# Refining a nanobody against a GspH domain protein

The target was a general secretion pathway GspH domain-containing protein from Bacillaceae.

Target sequence: MTNNSFHSDVVARQIKDDLLFAQQTAMSQGRQTYVRFNQNTYRVQFSVSEIILQRESIPHLSARSSSLPLQSISFQPSGHPTHSGQFFVTIGEQTYRYTIYLGKGMISYAKQ

Starting nanobody, numbered sequentially along the chain: QVKLEESGGGLVQAGGSLRLSCAASGSTFGLILYGWFRQAPGKEREFVADIHWGDGSTYYADSVKGRFTIYRDNYKNTVYLQMNSLKPEDTAVYYCNAADFLDFKDYWGQGTQVTVSS

Folding the sequences together gives this model.
């Protein structure tokens, strides 16, 4: 059974899609959105407790700041991120580097 | 543990001003997003304003833009809501809240009553 790496790849793509969703929601609703990570969980939200999307029970998910601090993953109503840079997400035994670019708010990731 | 303590509510005539305070104590290092919500009797709780502790950015509900100002005092770990040009429609219990971006916890105060008489 080779599906641990396959499952982590699916989750990694879902995270990118949810970051793009946070960006689009900020534009469509005219409000800043925030993406918060915790052990095995992440969410997209407006202000405190105004949760838009939450993904839970993701086995062995953890995130780590790099040039983009985890508390700074957010998108302005214009669609631009408040900060650019990179952070890491580990899912099981696989680690992915996420990049949020300034300007158009483009988002990419790569398996490490 | 984190405690949020609101103060500054009271009775005021329409057109008047009040300043609400929200003092945070305990393990406050991870508290990044602070806000105010309000709830009038028989109504759902509604967003009023928030402030991001890191970069100072603010956002306001349309109903309070231009009248209310949220700001912070880093030394006192306190967030303020300056409420000017108050209307009877602003009558509500005002709740301070904060999100801890390090441990995924959200905190709420007990609330402070604001009553605006005509």
């Amino acid at each position: 059974m080779t599906n641990n790496s396959f499952h982590s790849d699916v989750v990694a793509r879902q995270i990118k899609d949810d970051l793009l969703f946070a960006q689009q929601t900020a534009m469509s609703q005219g409000r800043q959105t925030y993406v918060r990570f915790n052990q095995n969980t992440y969410r997209v939200q407006f202000s405190v407790s105004e949760i838009i999307l939450q993904r839970e029970s993701i086995p062995h998910l953890s995130a780590r700041s790099s040039s983009l601090p985890l508390q700074s993953i957010s998108f302005q109503p214009s669609g631009h991120p408040t900060h650019s840079g990179q952070f890491f997400v580990t899912i099981g035994e696989q680690t992915y580097r996420y990049t949020i670019y300034l300007g158009k708010g483009m988002i990419s990731y790569a398996k490490q | 543990q984190v405690k949020l303590e609101e103060s500054g509510g009271g009775l005021v005539q329409a057109g008047g001003s009040l300043r609400l305070s929200c003092a945070a104590s305990g393990s406050t290092f991870g508290l990044i997003l602070y806000g105010w919500f309000r709830q009038a009797p028989g109504k759902e709780r509604e967003f009023v304003a928030d402030i991001h502790w890191g970069d100072g950015s603010t956002y306001y509900a349309d109903s309070v833009k231009g009248r209310f100002t949220i700001y912070r005092d880093n030394y006192k770990n306190t967030v303020y809501l300056q409420m000017n040009s108050l209307k009877p429609e602003d009558t509500a219990v005002y709740y301070c809240n904060a999100a801890d971006f390090l441990d995924f916890k959200d905190y709420w105060g007990q609330g402070t009553q604001v009553t605006v008489s005509s």

All structures and effects on binding described here came from computational prediction, not from experiments.

## CDR3 and the strands bearing target R36 and R43

The first candidate combined D50Y, D100L, F101Y and F104Y, and ranked far worse than its parent, the starting nanobody. In the parent, D50 of CDR2 hydrogen-bonded to target S47, and D100 made a backbone hydrogen bond to target R36. F101 rested against target Y34, R36 and Q71, while F104 covered target R36, F37, N38, T41, Y42 and R43. The candidate had no reliable bound structure, and no single swap could be blamed.

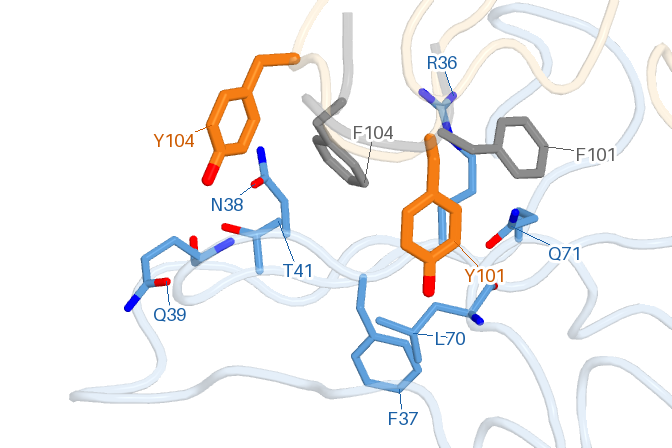
F104Y and F101Y are overlaid on the parent's pose, with old side chains in gray, new ones in orange, and target residues including R36, N38 and Q71 in blue. The close-ups each come from a single predicted structure, whose polar contacts are dashed; the description keeps to bonds found in a majority of the models.

Pairing A99D with D100M was expected to reduce affinity sharply. A99 had only grazed target R36 and V48, next to the backbone bond made by D100. An aspartate near an arginine can look attractive, but it may have put charge too close to the nonpolar valine. Losing D100 could equally have changed the loop's shape.

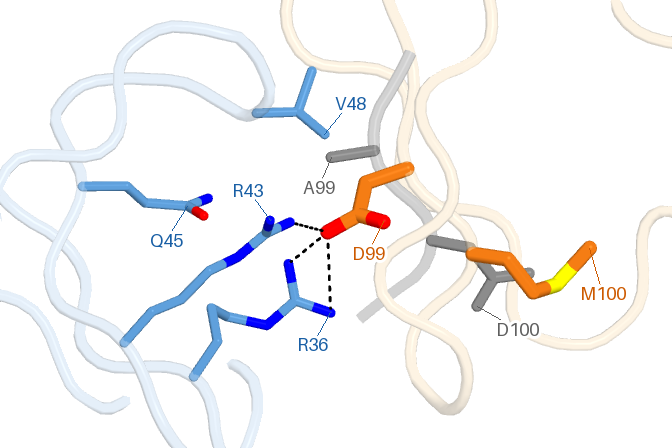
A99D and D100M are shown with target R36, R43, Q45 and V48.

D100R with F104W also ranked far below the parent. Both original residues had touched target R36, so an arginine at 100 may have met charge repulsion, while tryptophan may have been too large for the surface under F104. No dependable pose emerged to distinguish these explanations.

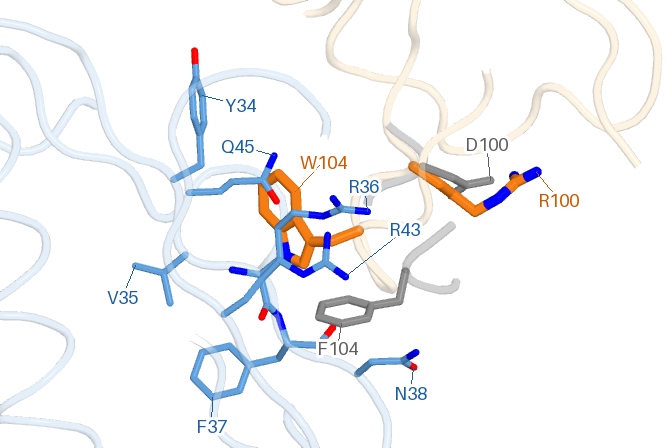
F104W and D100R are superimposed on the parent's pose near target Y34, R36, N38 and R43.

The next candidate carried D50G, F101H, K105Y and D106G, and its predicted affinity fell steeply. K105 had hardly engaged the target, but D106 had formed salt bridges with target R36 and R43, touched V48 and hydrogen-bonded to S49. Glycine has no side chain to replace that carboxylate or the one at 50, making these two losses plausible causes, though neither was tested alone.

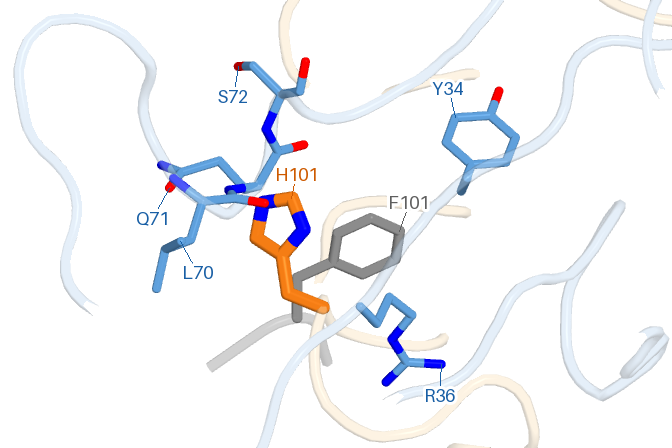
F101H is placed on the parent's pose beside target Y34, R36 and Q71.

## CDR2, CDR3 and the loops around target Q32 and Q71

Y59F and F104Y together ranked much worse than the starting nanobody. One swap removed a hydroxyl from the CDR2 ring that lay against target R31, and the other added one to the ring over the target's strands. These were modest chemical changes, and the parent's contacts did not explain why the candidate could not be placed with confidence.

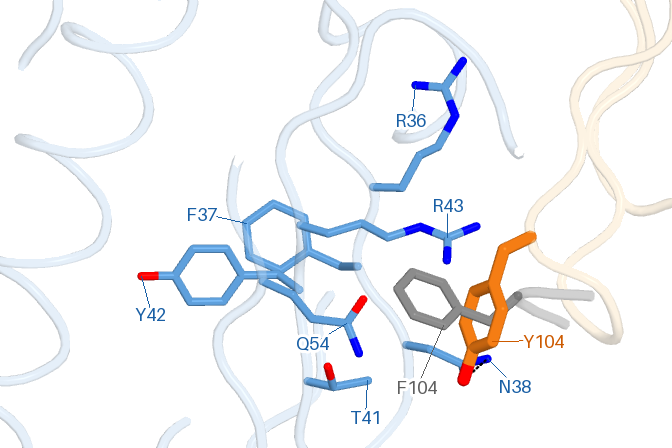
F104Y is shown among target R36, N38, T41 and R43.

L102D with K105E ranked better, and this candidate became the parent. L102 had made no lasting contact, whereas D102 hydrogen-bonded to target Q71, whose amide is a natural partner for a carboxylate. Position 105 only brushed target R36 before and after, although turning a positive charge negative may have suited the nearby arginines. Binder Y59 also shifted from target R31 to Q32, gaining a hydrogen bond. The credit belonged to the pair.

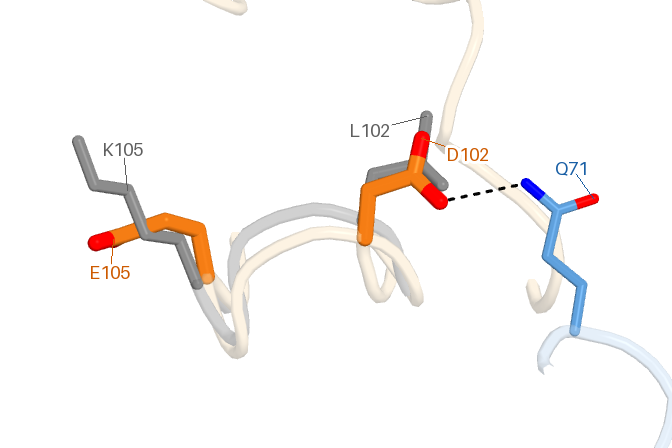
L102D and K105E are shown with target Q71.

On this new parent, H52S and Y59H were expected to reduce affinity greatly. H52 had leaned on target Y34 and hydrogen-bonded to the backbone of Q71, while Y59 had bonded to target Q32 and lain against Q32 and P77. Shrinking both may have removed too much support from CDR2 at once, but there was no trustworthy pose to confirm it.

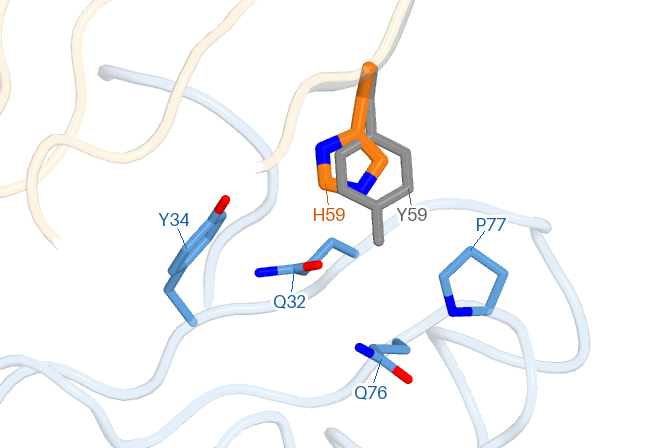
Y59H is overlaid on the parent's pose near target Q32, Y34 and P77.

Y59S combined with F104Y was expected to enhance affinity, and both swaps were carried forward. The small S59 scarcely reached target Q32, but binder S57 took up a hydrogen bond to that residue. Y104 kept most of the old ring's packing, lost target Y42 and added a hydrogen bond to target R43. Binder F101 meanwhile lost contact with target Y34. F104Y had already appeared in two much poorer candidates, so its value probably depended on the accompanying residues.

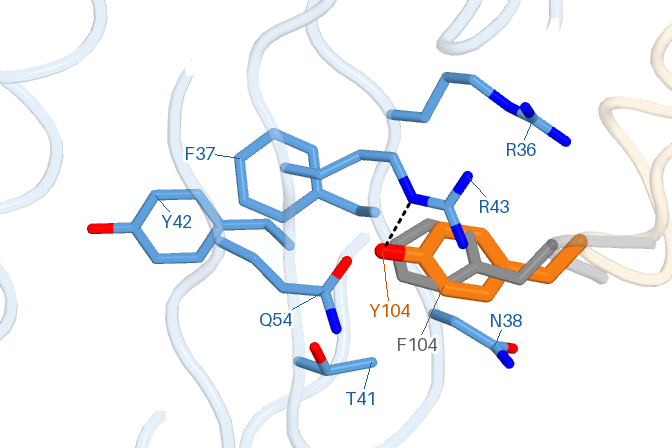
F104Y is shown against target R36, F37, N38, T41, Y42 and R43.

## CDR1 and its neighbours at target Y34 and Q71

I32L and G54N produced a candidate that ranked far worse. In the parent, I32 of CDR1 touched target Q71, and G54 had no consistent partner. Glycine permits backbone angles that are costly for most residues, so replacing it may have disturbed the CDR2 turn. The contacts themselves offered no explanation.

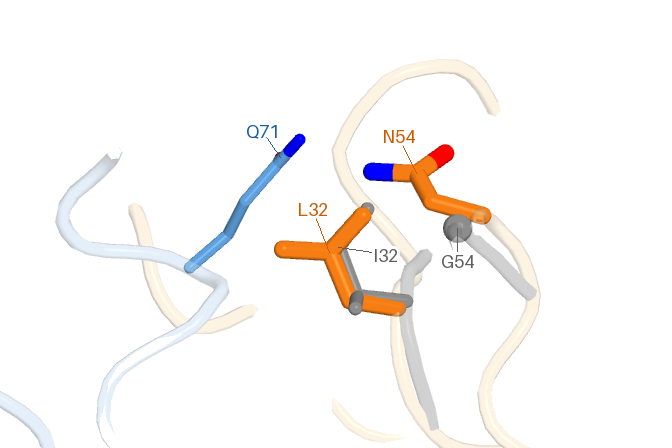
I32L and G54N are superimposed on the parent's pose beside target Q71.

When I32L was paired with D103A, predicted affinity again dropped sharply. Leucine has the same size as the isoleucine that met target Q71 but branches differently, and D103 had made no stable contact. No convincing complex was obtained, and the cause remained unclear.

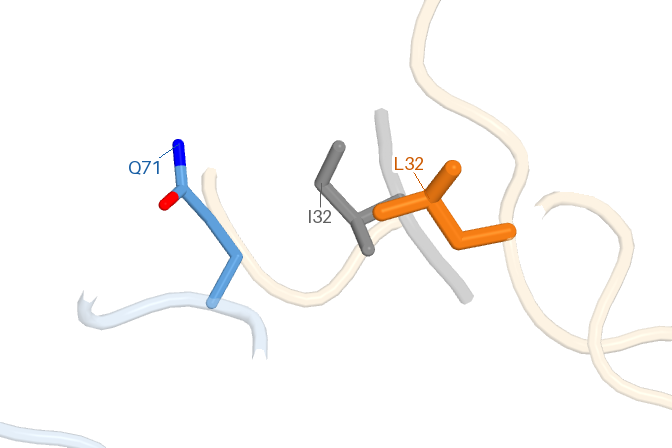
I32L is shown next to target Q71.

A candidate with L33Y, S59K, Y104W and D106E ranked far below the parent. L33 had nestled against target Y34, S47 and V48, where tyrosine may have been too bulky, and tryptophan posed a similar risk at 104. Glutamate kept the charge of D106, but its extra length could have misaligned the bonds to target R36, R43 and S49. Lysine also added positive charge near target Q32.

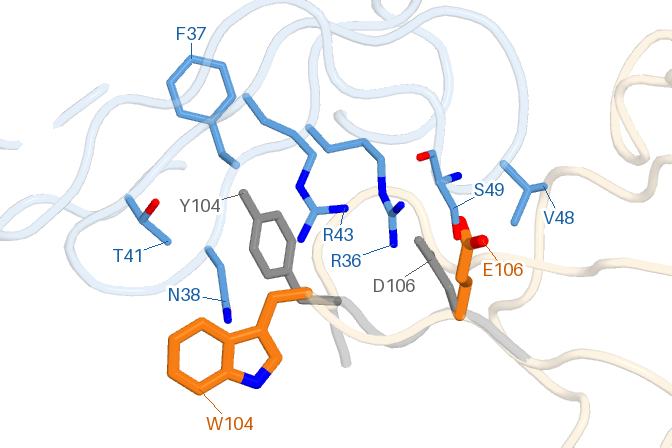
Y104W and D106E are placed on the parent's pose with target R36, R43, V48 and S49.

The combination of L31I, I32L, H52N and D103A ranked better and became the parent. L32 preserved the contact with target Q71, while positions 31 and 103 still had no steady partner. N52 only skimmed target Q32 and Y34, giving up the histidine's packing and hydrogen bond. Binder F101 regained target Y34, but the hydrogen bonds from S57 to target Q32 and from Y104 to target R43 disappeared, as did a contact between D55 and target H83.

These contacts did not readily explain the gain. Since I32L and D103A had fared badly on the same parent, L31I, H52N or both evidently changed how that pair was accommodated.

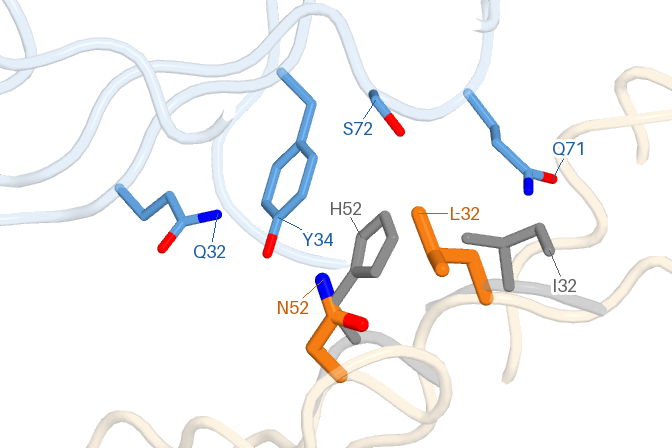
H52N and I32L are shown with target Q32, Y34, Q71 and S72.

## The CDR3 rings around target R36

L33R, S57Y, D100V and Y104R were together expected to reduce affinity by a wide margin. S57 had no regular contact in this parent, but L33 lay against target Y34 and S47, D100 kept its backbone bond, and Y104 spanned the patch containing target R36 and R43. Adding two arginines and removing an aspartate probably opposed that patch's positive charge, besides replacing useful packing surfaces.

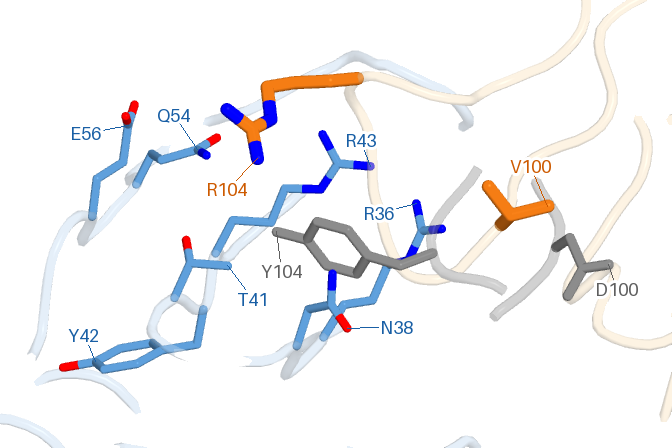
Y104R and D100V are overlaid on the parent's pose near target R36, N38, T41 and R43.

Changing both rings, with F101H and Y104W, gave a far worse ranking. Histidine is smaller and more polar than the phenylalanine that met target Y34, R36 and Q71, and tryptophan is larger than tyrosine. Aromatic character alone was apparently insufficient. Every candidate with W104 ranked poorly, although each carried other swaps too.

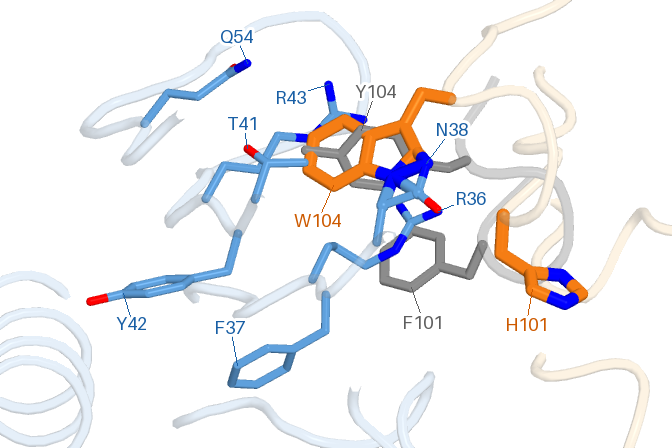
Y104W and F101H are shown with target R36, F37, N38 and R43.

With S57V and F101E, a large loss of affinity was predicted. Because S57 had no settled contact, the loss of the F101 ring was the likelier cause. Glutamate could in principle pair with target R36, but it lacks the broad nonpolar face that phenylalanine had presented to target Y34, R36 and Q71.

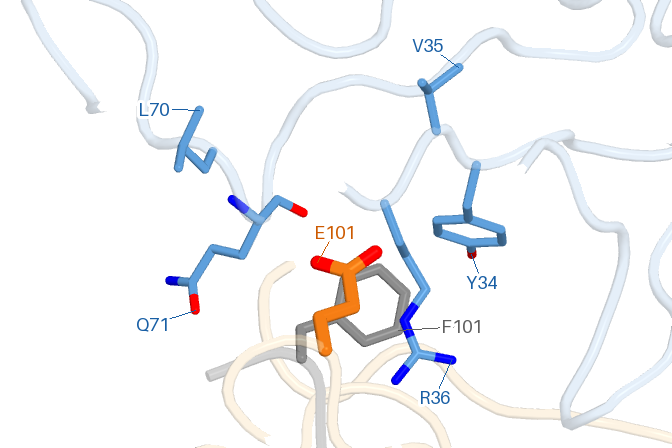
F101E is superimposed on the parent's pose beside target Y34, R36 and Q71.

A candidate carrying L32A, D50E, N97S and F101N ranked much worse than the parent. The swaps shortened L32 at target Q71 and N97 at target V48, lengthened the aspartate bonded to target S47, and removed the F101 ring. Lost packing was a reasonable inference, though the new contacts could not be reliably modelled.

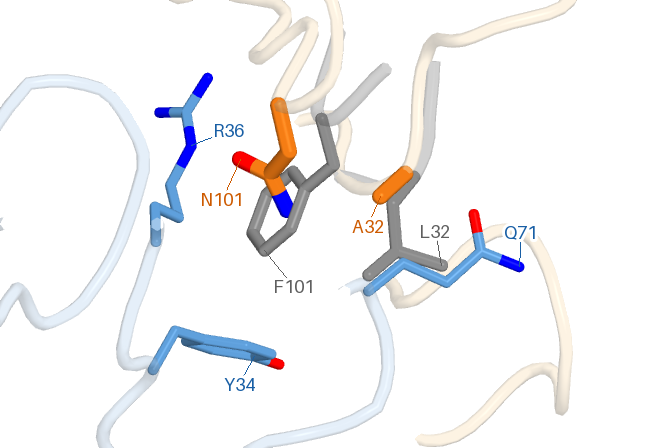
F101N and L32A are placed on the parent's pose with target Y34, R36 and Q71.

## The interface as a whole

The best design carried L31I, I32L, H52N, Y59S, L102D, D103A, F104Y and K105E. It ranked far better than the starting nanobody, and its interface was predicted with confidence.

Best design: QVKLEESGGGLVQAGGSLRLSCAASGSTFGILLYGWFRQAPGKEREFVADINWGDGSTSYADSVKGRFTIYRDNYKNTVYLQMNSLKPEDTAVYYCNAADFDAYEDYWGQGTQVTVSS

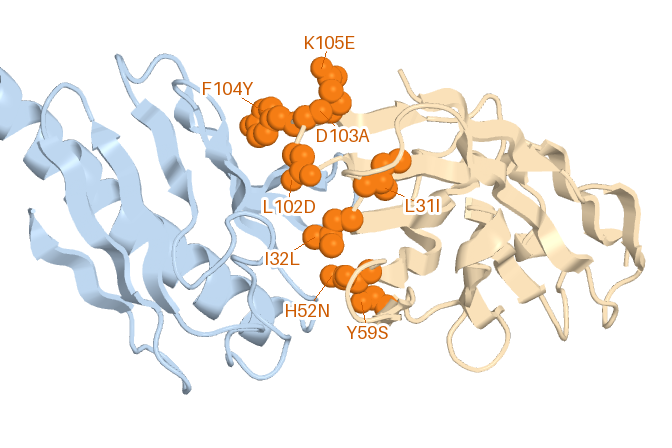
The whole complex is shown with the target in pale blue, the nanobody in pale orange, and side chains that differ from the start as orange spheres.

The predictions favored a CDR3 that met the target's arginines with rings and negative charge. That meant phenylalanine at 101 against target Y34, R36 and Q71, tyrosine or phenylalanine at 104 across the strands, and aspartate at 106 linking target R36, R43 and S49. D100 supplied a backbone bond to target R36, and the compact N97 and A99 fitted against target V48.

Around this core, the preferred design placed aliphatic side chains at 32 and 33 against target Q71, Y34 and S47, and kept D50 bonded to target S47. The nanobody's framework contributed too, with F37 and F47 against target S47 and E50, and W108 bonded to target S49.

The predictions disfavored combinations that replaced D50, D100, F101 or D106, enlarged L33, put tryptophan at 104, or added positive charge. Gains came mostly with swaps at the edges of the interface. Because no swap was made alone, and some appeared in both better and worse candidates, these preferences applied to combinations more firmly than to any single residue.